# A minibinder for a Bacillales DNA-binding protein

The target is a DNA-binding protein from Bacillales, or possibly one domain of it.

Target sequence: MSNITIHIDETFMNKLIEYKLENLLKNYERQYASVGIKDLVTLTGLSKSTLQNKIVCEPEIVEVTRRIGSRLIYLYPQVLEAYQKVINRIGV

Starting binder: SEREEALEELARLFREAANASGRERSRLLREAIDVYDRAAERGIANREFFKALVMAEDILEDLQ

Structure prediction before any mutation:
């Protein structure tokens, strides 16, 4: 039982490594992808009002915020790490 | 101070935009974004300025 579990875990780890390598190659072609506020609603589960009033003004999010004309965009996937930092600081 | 004067200008622009519509509202909100840009360039933009930027962008998106 345990040897089978260990073997399955190692195979699973190898597939995760391959998945990450494939994603890195795809992201190299899609570097600097970004998302808008509506995408942040989907990704975080928070309302737009909560995001705009309490989250996106935090320094970690501001650092990954960019603007094209009047539109605000958030670097993806960097905004996910920034969001975790905000939640860890505020929520803890 | 220079920061407080800029924040008062933002507040004025938002009040005027609330009483305007169409292209005039859009113009006023883009002017607010220009105030933000100058504040950021001068190093005086803070959380209140960024909140104004977020609000202006949101309203402009709804106008399109």
């Amino acid at each position: 039982m345990s040897n089978i579990t260990i073997h399955i875990d190692e195979t699973f780890m190898n597939k995760l490594i391959e998945y990450k390598l494939e994603n890195l190659l795809k992201n190299y072609e899609r570097q600097y992808a970004s998302v808008g506020i509506k995408d942040l609603v989907t990704l975080t589960g928070l309302s737009k009002s909560t995001l705009q009033n309490k989250i996106v003004c935090e320094p970690e999010i501001v650092e990954v915020t960019r603007r094209i004309g009047s539109r605000l965009i958030y670097l993806y996937p960097q905004v996910l790490e920034a969001y975790q930092k905000v939640i860890n600081r505020i929520g803890v | 101070s220079e920061r407080e004067e800029a924040l008062e200008e933002l507040a004025r622009l938002f009040r005027e935009a609330a009483n305007a519509s169409g292209r005039e509202r859009s113009r006023l909100l883009r002017e607010a974004i220009d105030v933000y840009d100058r504040a950021a360039e001068r190093g005086i933009a803070n959380r209140e300025f960024f909140k104004a930027l977020v609000m202006a962008e949101d309203i402009l998106e709804d106008l399109q």

Every structure here is a prediction, and every effect on binding is computed from those models rather than measured.

## Helix 2 and the patch around target Cys57

We begin with E31Q, in the binder's helix 2, where Glu31 makes no steady contact with the target. The mutation is predicted to be harmless. Gln31 also stays out of the interface, so the lost charge probably matters little. The starting sequence remains our working design.

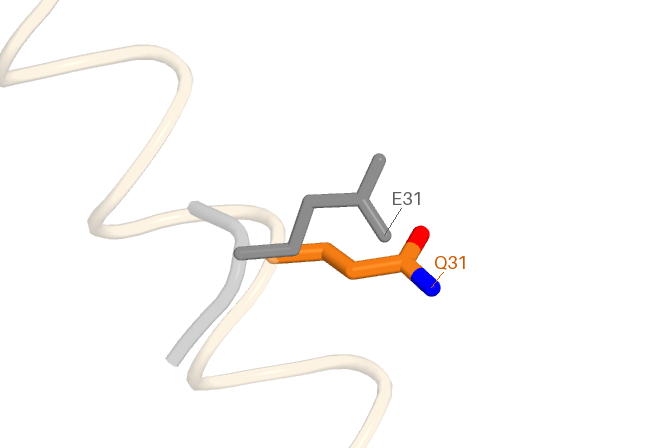
E31Q, with no target residue near enough to draw; close-ups show old side chains in gray, new ones in orange and target residues in blue. These views use one predicted model apiece and draw its polar contacts as dashes; only those that persist from model to model count as bonds in the text.

In helix 3, Lys51 lies against the target's Cys57, and K51I replaces it. Predicted binding is weaker, and the mutant has no reliable placement on the target. A stiff, branched side chain may fit here less well than flexible lysine.

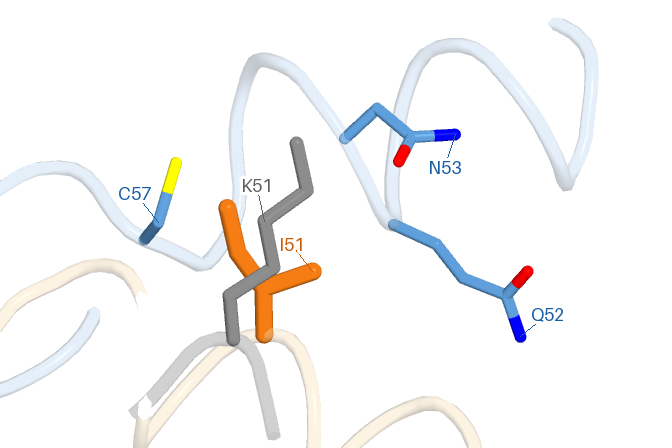
K51I beside target Gln52, Asn53 and Cys57.

I33V shortens a helix 2 side chain that touches the target's Ser70. This is predicted to be harmful. The binding arrangement becomes uncertain, so we have no new contacts to explain the loss.

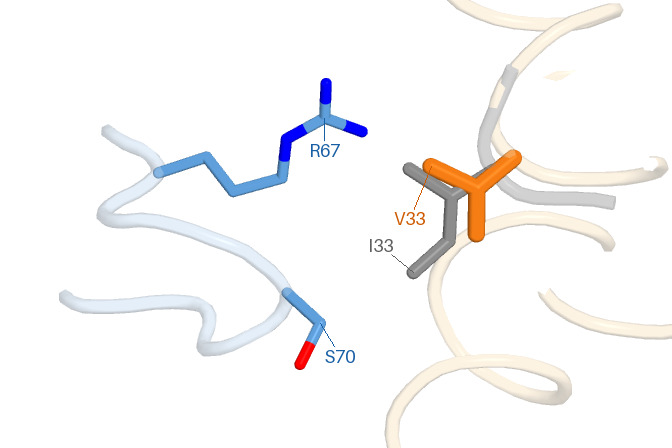
I33V near target Arg67 and Ser70.

Now take D37W with K51N. Asp37, in helix 2, forms a salt bridge with the target's Arg67, while Lys51 touches its Cys57. Predicted binding is much weaker, with no dependable model of the complex. Losing the charge pair is a plausible cause, but we cannot separate the mutations.

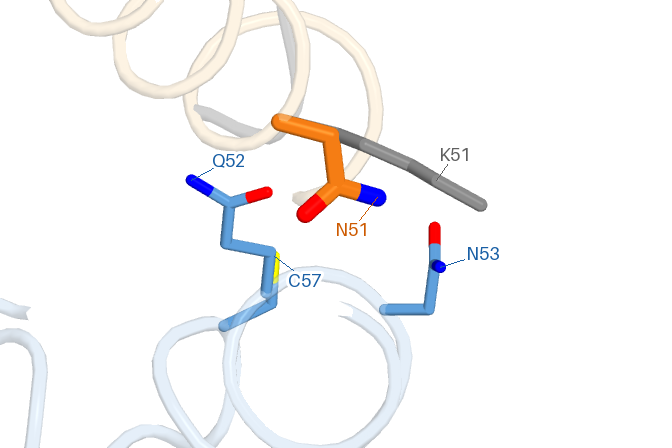
K51N with target Gln52, Asn53 and Cys57.

F50Y adds a hydroxyl to a helix 3 ring that rests on the target's Cys57, Val62 and Thr65. The change is predicted to be helpful, and we carry it forward. Tyr50 keeps Cys57 and Val62 but leaves Thr65, and the binder's Leu53 loses target Leu72. The aromatic packing largely survives, though these contacts do not explain the gain.

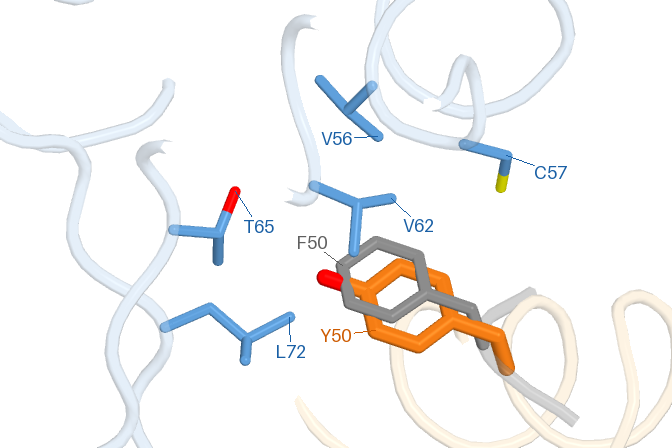
F50Y among target Val56, Cys57, Val62, Thr65 and Leu72.

## The target's Ser70 loop and Gln52 helix

The next mutant combines I33M and D58G. Ile33 touches target Ser70; Asp58, in helix 3, pairs with target Lys48 and both hydrogen-bonds to and packs against Gln52. Predicted binding is stronger, so both mutations enter the working design.

Met33 reaches target Arg67 as well as Ser70, and Gly58 hydrogen-bonds to Lys48 through its backbone. The binder's Glu61 picks up the Lys48 salt bridge and touches target Lys38, while its Leu53 and Glu57 leave Arg67 and Ser70, respectively. Longer reach at 33 or extra room at 58 could be responsible.

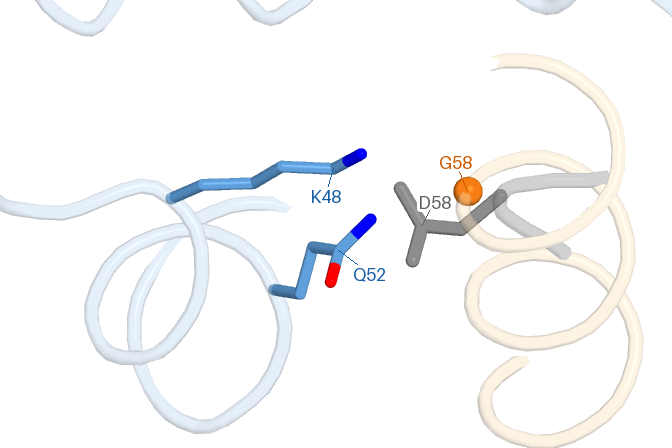
D58G next to target Lys48 and Gln52.

M33Q puts an amide where methionine meets the target's Arg67 and Ser70. It is predicted to be very harmful, leaving the binder without a convincing position. Since the two side chains are similar in length, polarity is the likely problem.

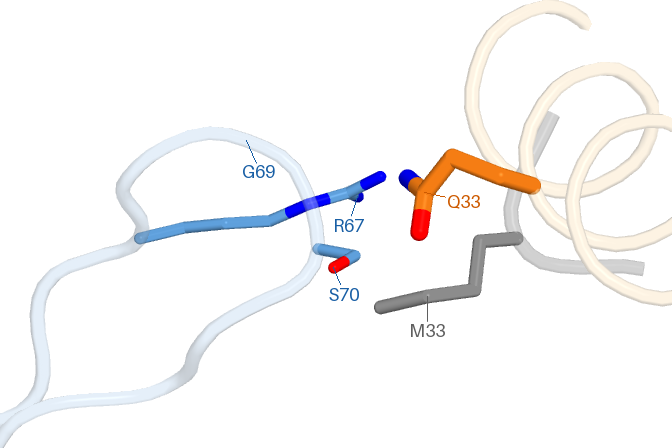
M33Q beside target Arg67, Gly69 and Ser70.

Consider R30K together with V54A. Arg30, in helix 2, has no lasting target contact, whereas Val54, in helix 3, nestles among the target's Gln52, Val56 and Leu72. Predicted binding becomes far weaker, and the model of the complex is unreliable. Alanine could leave a hydrophobic gap, although neither mutation is tested alone.

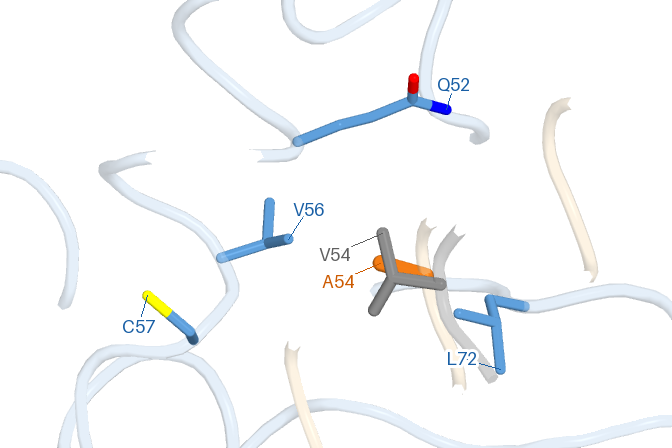
V54A among target Gln52, Val56, Cys57 and Leu72.

## The C-terminal end of helix 3

Here M33Q is paired with E61D. Met33 touches the target's Arg67 and Ser70; Glu61 lies against its Lys38 and pairs with Lys48. The combination is predicted to be very harmful, and no trustworthy arrangement emerges. M33Q does comparable damage alone, so we learn little about Asp61.

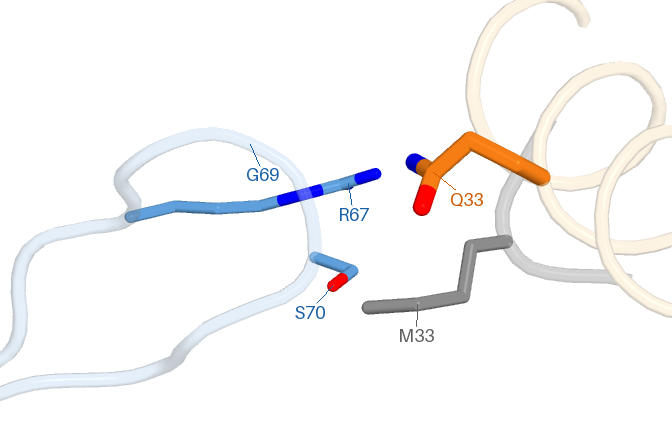
M33Q near target Arg67, Gly69 and Ser70.

E61M removes the charge from that same glutamate, the partner of target Lys38 and Lys48. The result is weaker predicted binding. Met61 packs against target Ile37 and Lys38 but cannot form a salt bridge. The binder's Arg30 and Met33 gain contacts around the Ser70 loop, yet its Val54 leaves Leu72, and hydrogen bonds from Arg47 to target Cys57 and from Gly58 to Lys48 disappear. Added packing apparently fails to repay these losses.

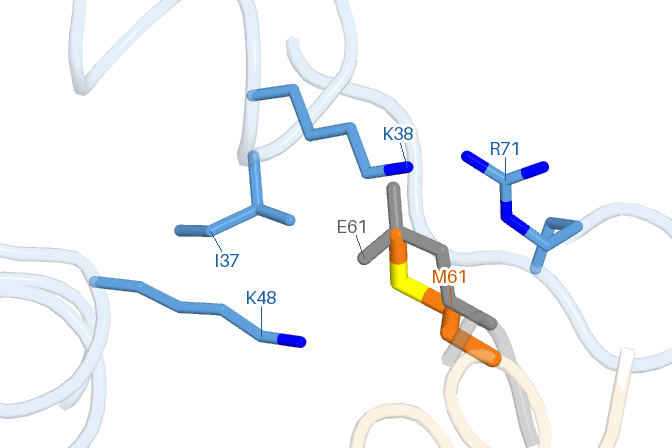
E61M with target Ile37, Lys38, Lys48 and Arg71.

With E61N, a short, neutral amide replaces the glutamate beside those target lysines. Predicted binding is much weaker. Asn61 instead touches and hydrogen-bonds to target Arg71, and the binder's Val54 again loses Leu72. Together with the methionine result, this suggests that both charge and reach count in this basic patch.

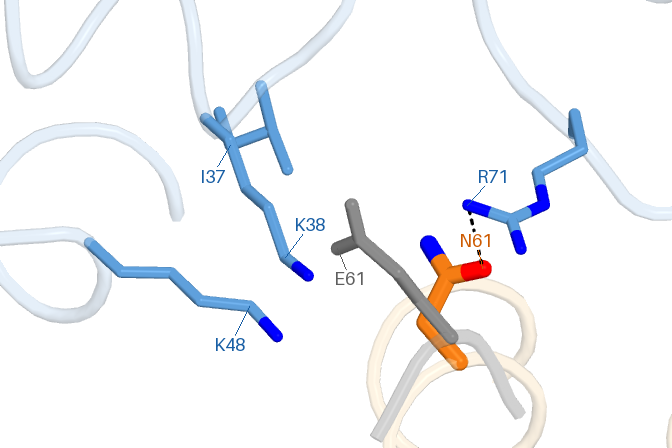
E61N with target Ile37, Lys38, Lys48 and Arg71.

## The middle of helix 3

E57D shortens an acid that lies along Arg71 and Leu72, in a strand of the target. This mutation is predicted to be helpful and joins the working design. Asp57 still touches Leu72 and now hydrogen-bonds to its backbone, probably because the shorter chain positions the carboxylate better. Elsewhere, the binder's Leu53 regains Leu72, Arg30 reaches target Ser70, and Glu61 gives up Lys48 while gaining target Ile37.

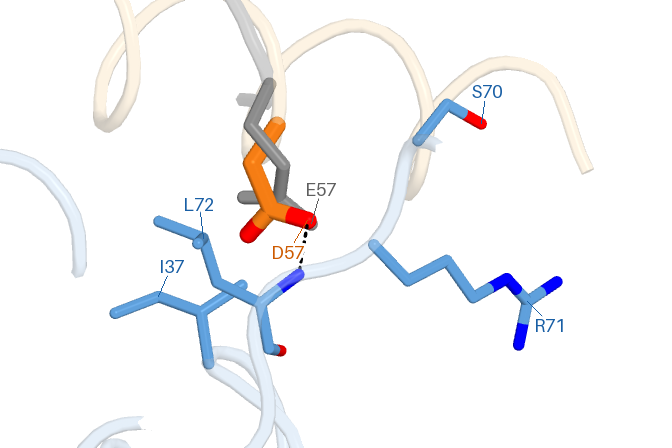
E57D near target Ile37, Ser70, Arg71 and Leu72.

D57R exchanges the aspartate bonded to target Leu72 for a long, positive side chain. Predicted binding is far weaker, with no credible placement of the binder. Arginine cannot accept that hydrogen bond, and it may be crowded or repelled by target Arg71.

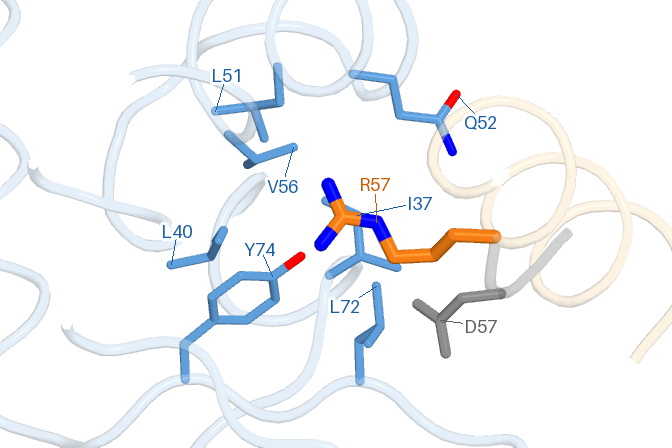
D57R with target residues including Ile37, Gln52, Val56, Leu72 and Tyr74.

At position 50, Y50P replaces the ring that covers the target's Cys57 and Val62. The substitution is predicted to be very harmful, and the complex is no longer modelled with confidence. Proline removes the aromatic surface and probably distorts helix 3.

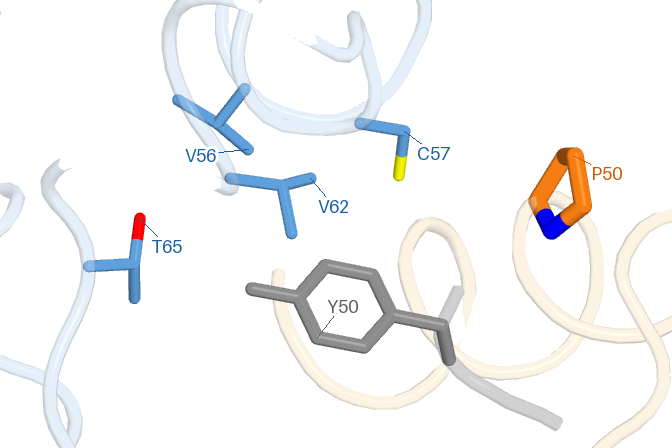
Y50P beside target Val56, Cys57, Val62 and Thr65.

N19R and M55K come together. Asn19, in helix 1, has no steady target contact, and Met55 touches the target's Gln52. Predicted binding is essentially unchanged, and we keep neither. Neither new side chain holds a contact, though the backbone of binder Val54 gains a hydrogen bond to Gln52. Met55's packing seems dispensable.

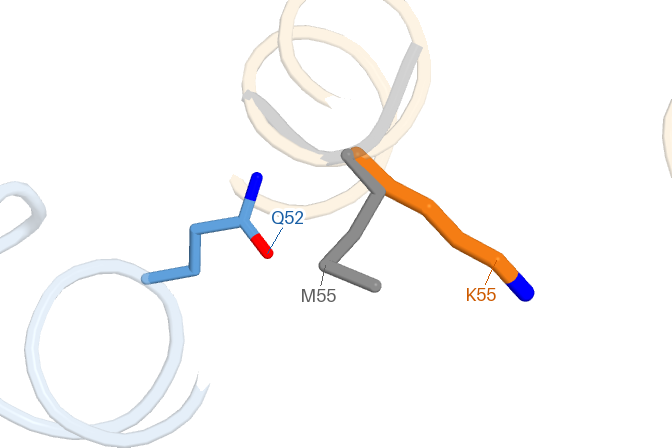
M55K next to target Gln52.

## Helix 2 against target Arg67 and Ser70

M33V shrinks the methionine lying against the target's Arg67 and Ser70. Predicted binding is stronger, and the mutant becomes the working design. Val33 touches only Ser70, which the binder's Arg30 leaves, while its Leu53 regains Arg67 and Leu60 reaches target Arg71. Recall that valine was unfavorable here in the starting design. The intervening mutations in helix 3 may have changed which size fits.

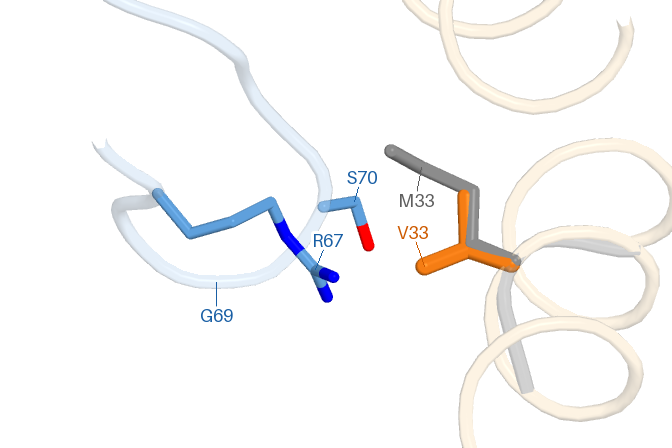
M33V beside target Arg67, Gly69 and Ser70.

D37L swaps the aspartate paired with target Arg67 for a nonpolar residue of similar shape. It is predicted to be very harmful, and the binder's placement becomes doubtful. With just one mutation, the case for that salt bridge is much clearer than it was with tryptophan.

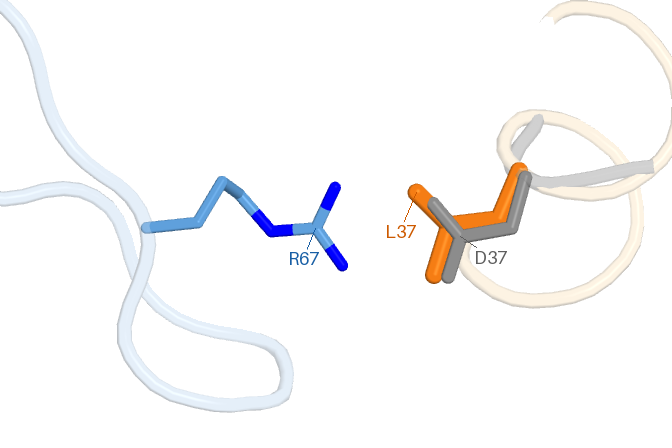
D37L next to target Arg67.

## The interface as a whole

The best design carries I33V, F50Y, E57D and D58G. Its interface is modelled with confidence, and its predicted binding is much stronger than that of the start.

Final binder: SEREEALEELARLFREAANASGRERSRLLREAVDVYDRAAERGIANREFYKALVMADGILEDLQ

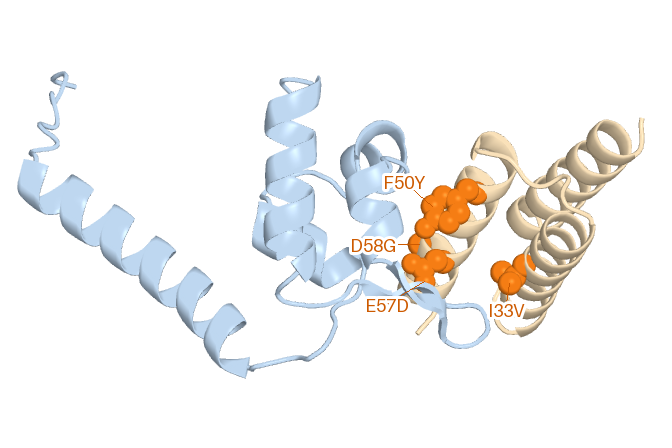
The final complex, with the target in pale blue, the binder in pale orange and side chains that differ from the start as orange spheres.

So what does this target want? The predictions favor a hydrophobic core on the binder's helix 3: an aromatic at 50, with tyrosine preferred, against target Cys57 and Val62, plus Leu53 and Val54 against target Leu72.

Around that core, they favor acids facing the target's basic residues. In the final model, binder Asp37 pairs with Arg67, Asp57 with Arg71, Glu61 with Lys38 and Arg71, and Asp62 with Lys48. Length matters: short aspartate at 57 bonds to the backbone of target Leu72, while long glutamate suits 61. The binder's Arg47 supplies the opposite charge for target Glu58, though it is never varied.

Binder position 33 favors a nonpolar side chain whose best size depends on the rest of the design. Lysine is preferred at 51, and glycine fits at 58, although its benefit is not isolated. Positions 19, 31 and 55 tolerate the changes tried.

The predictions argue against removing the charge at 37 or 61, reversing it at 57, and placing glutamine at 33 or proline at 50. Less certainly, they also argue against shrinking Val54.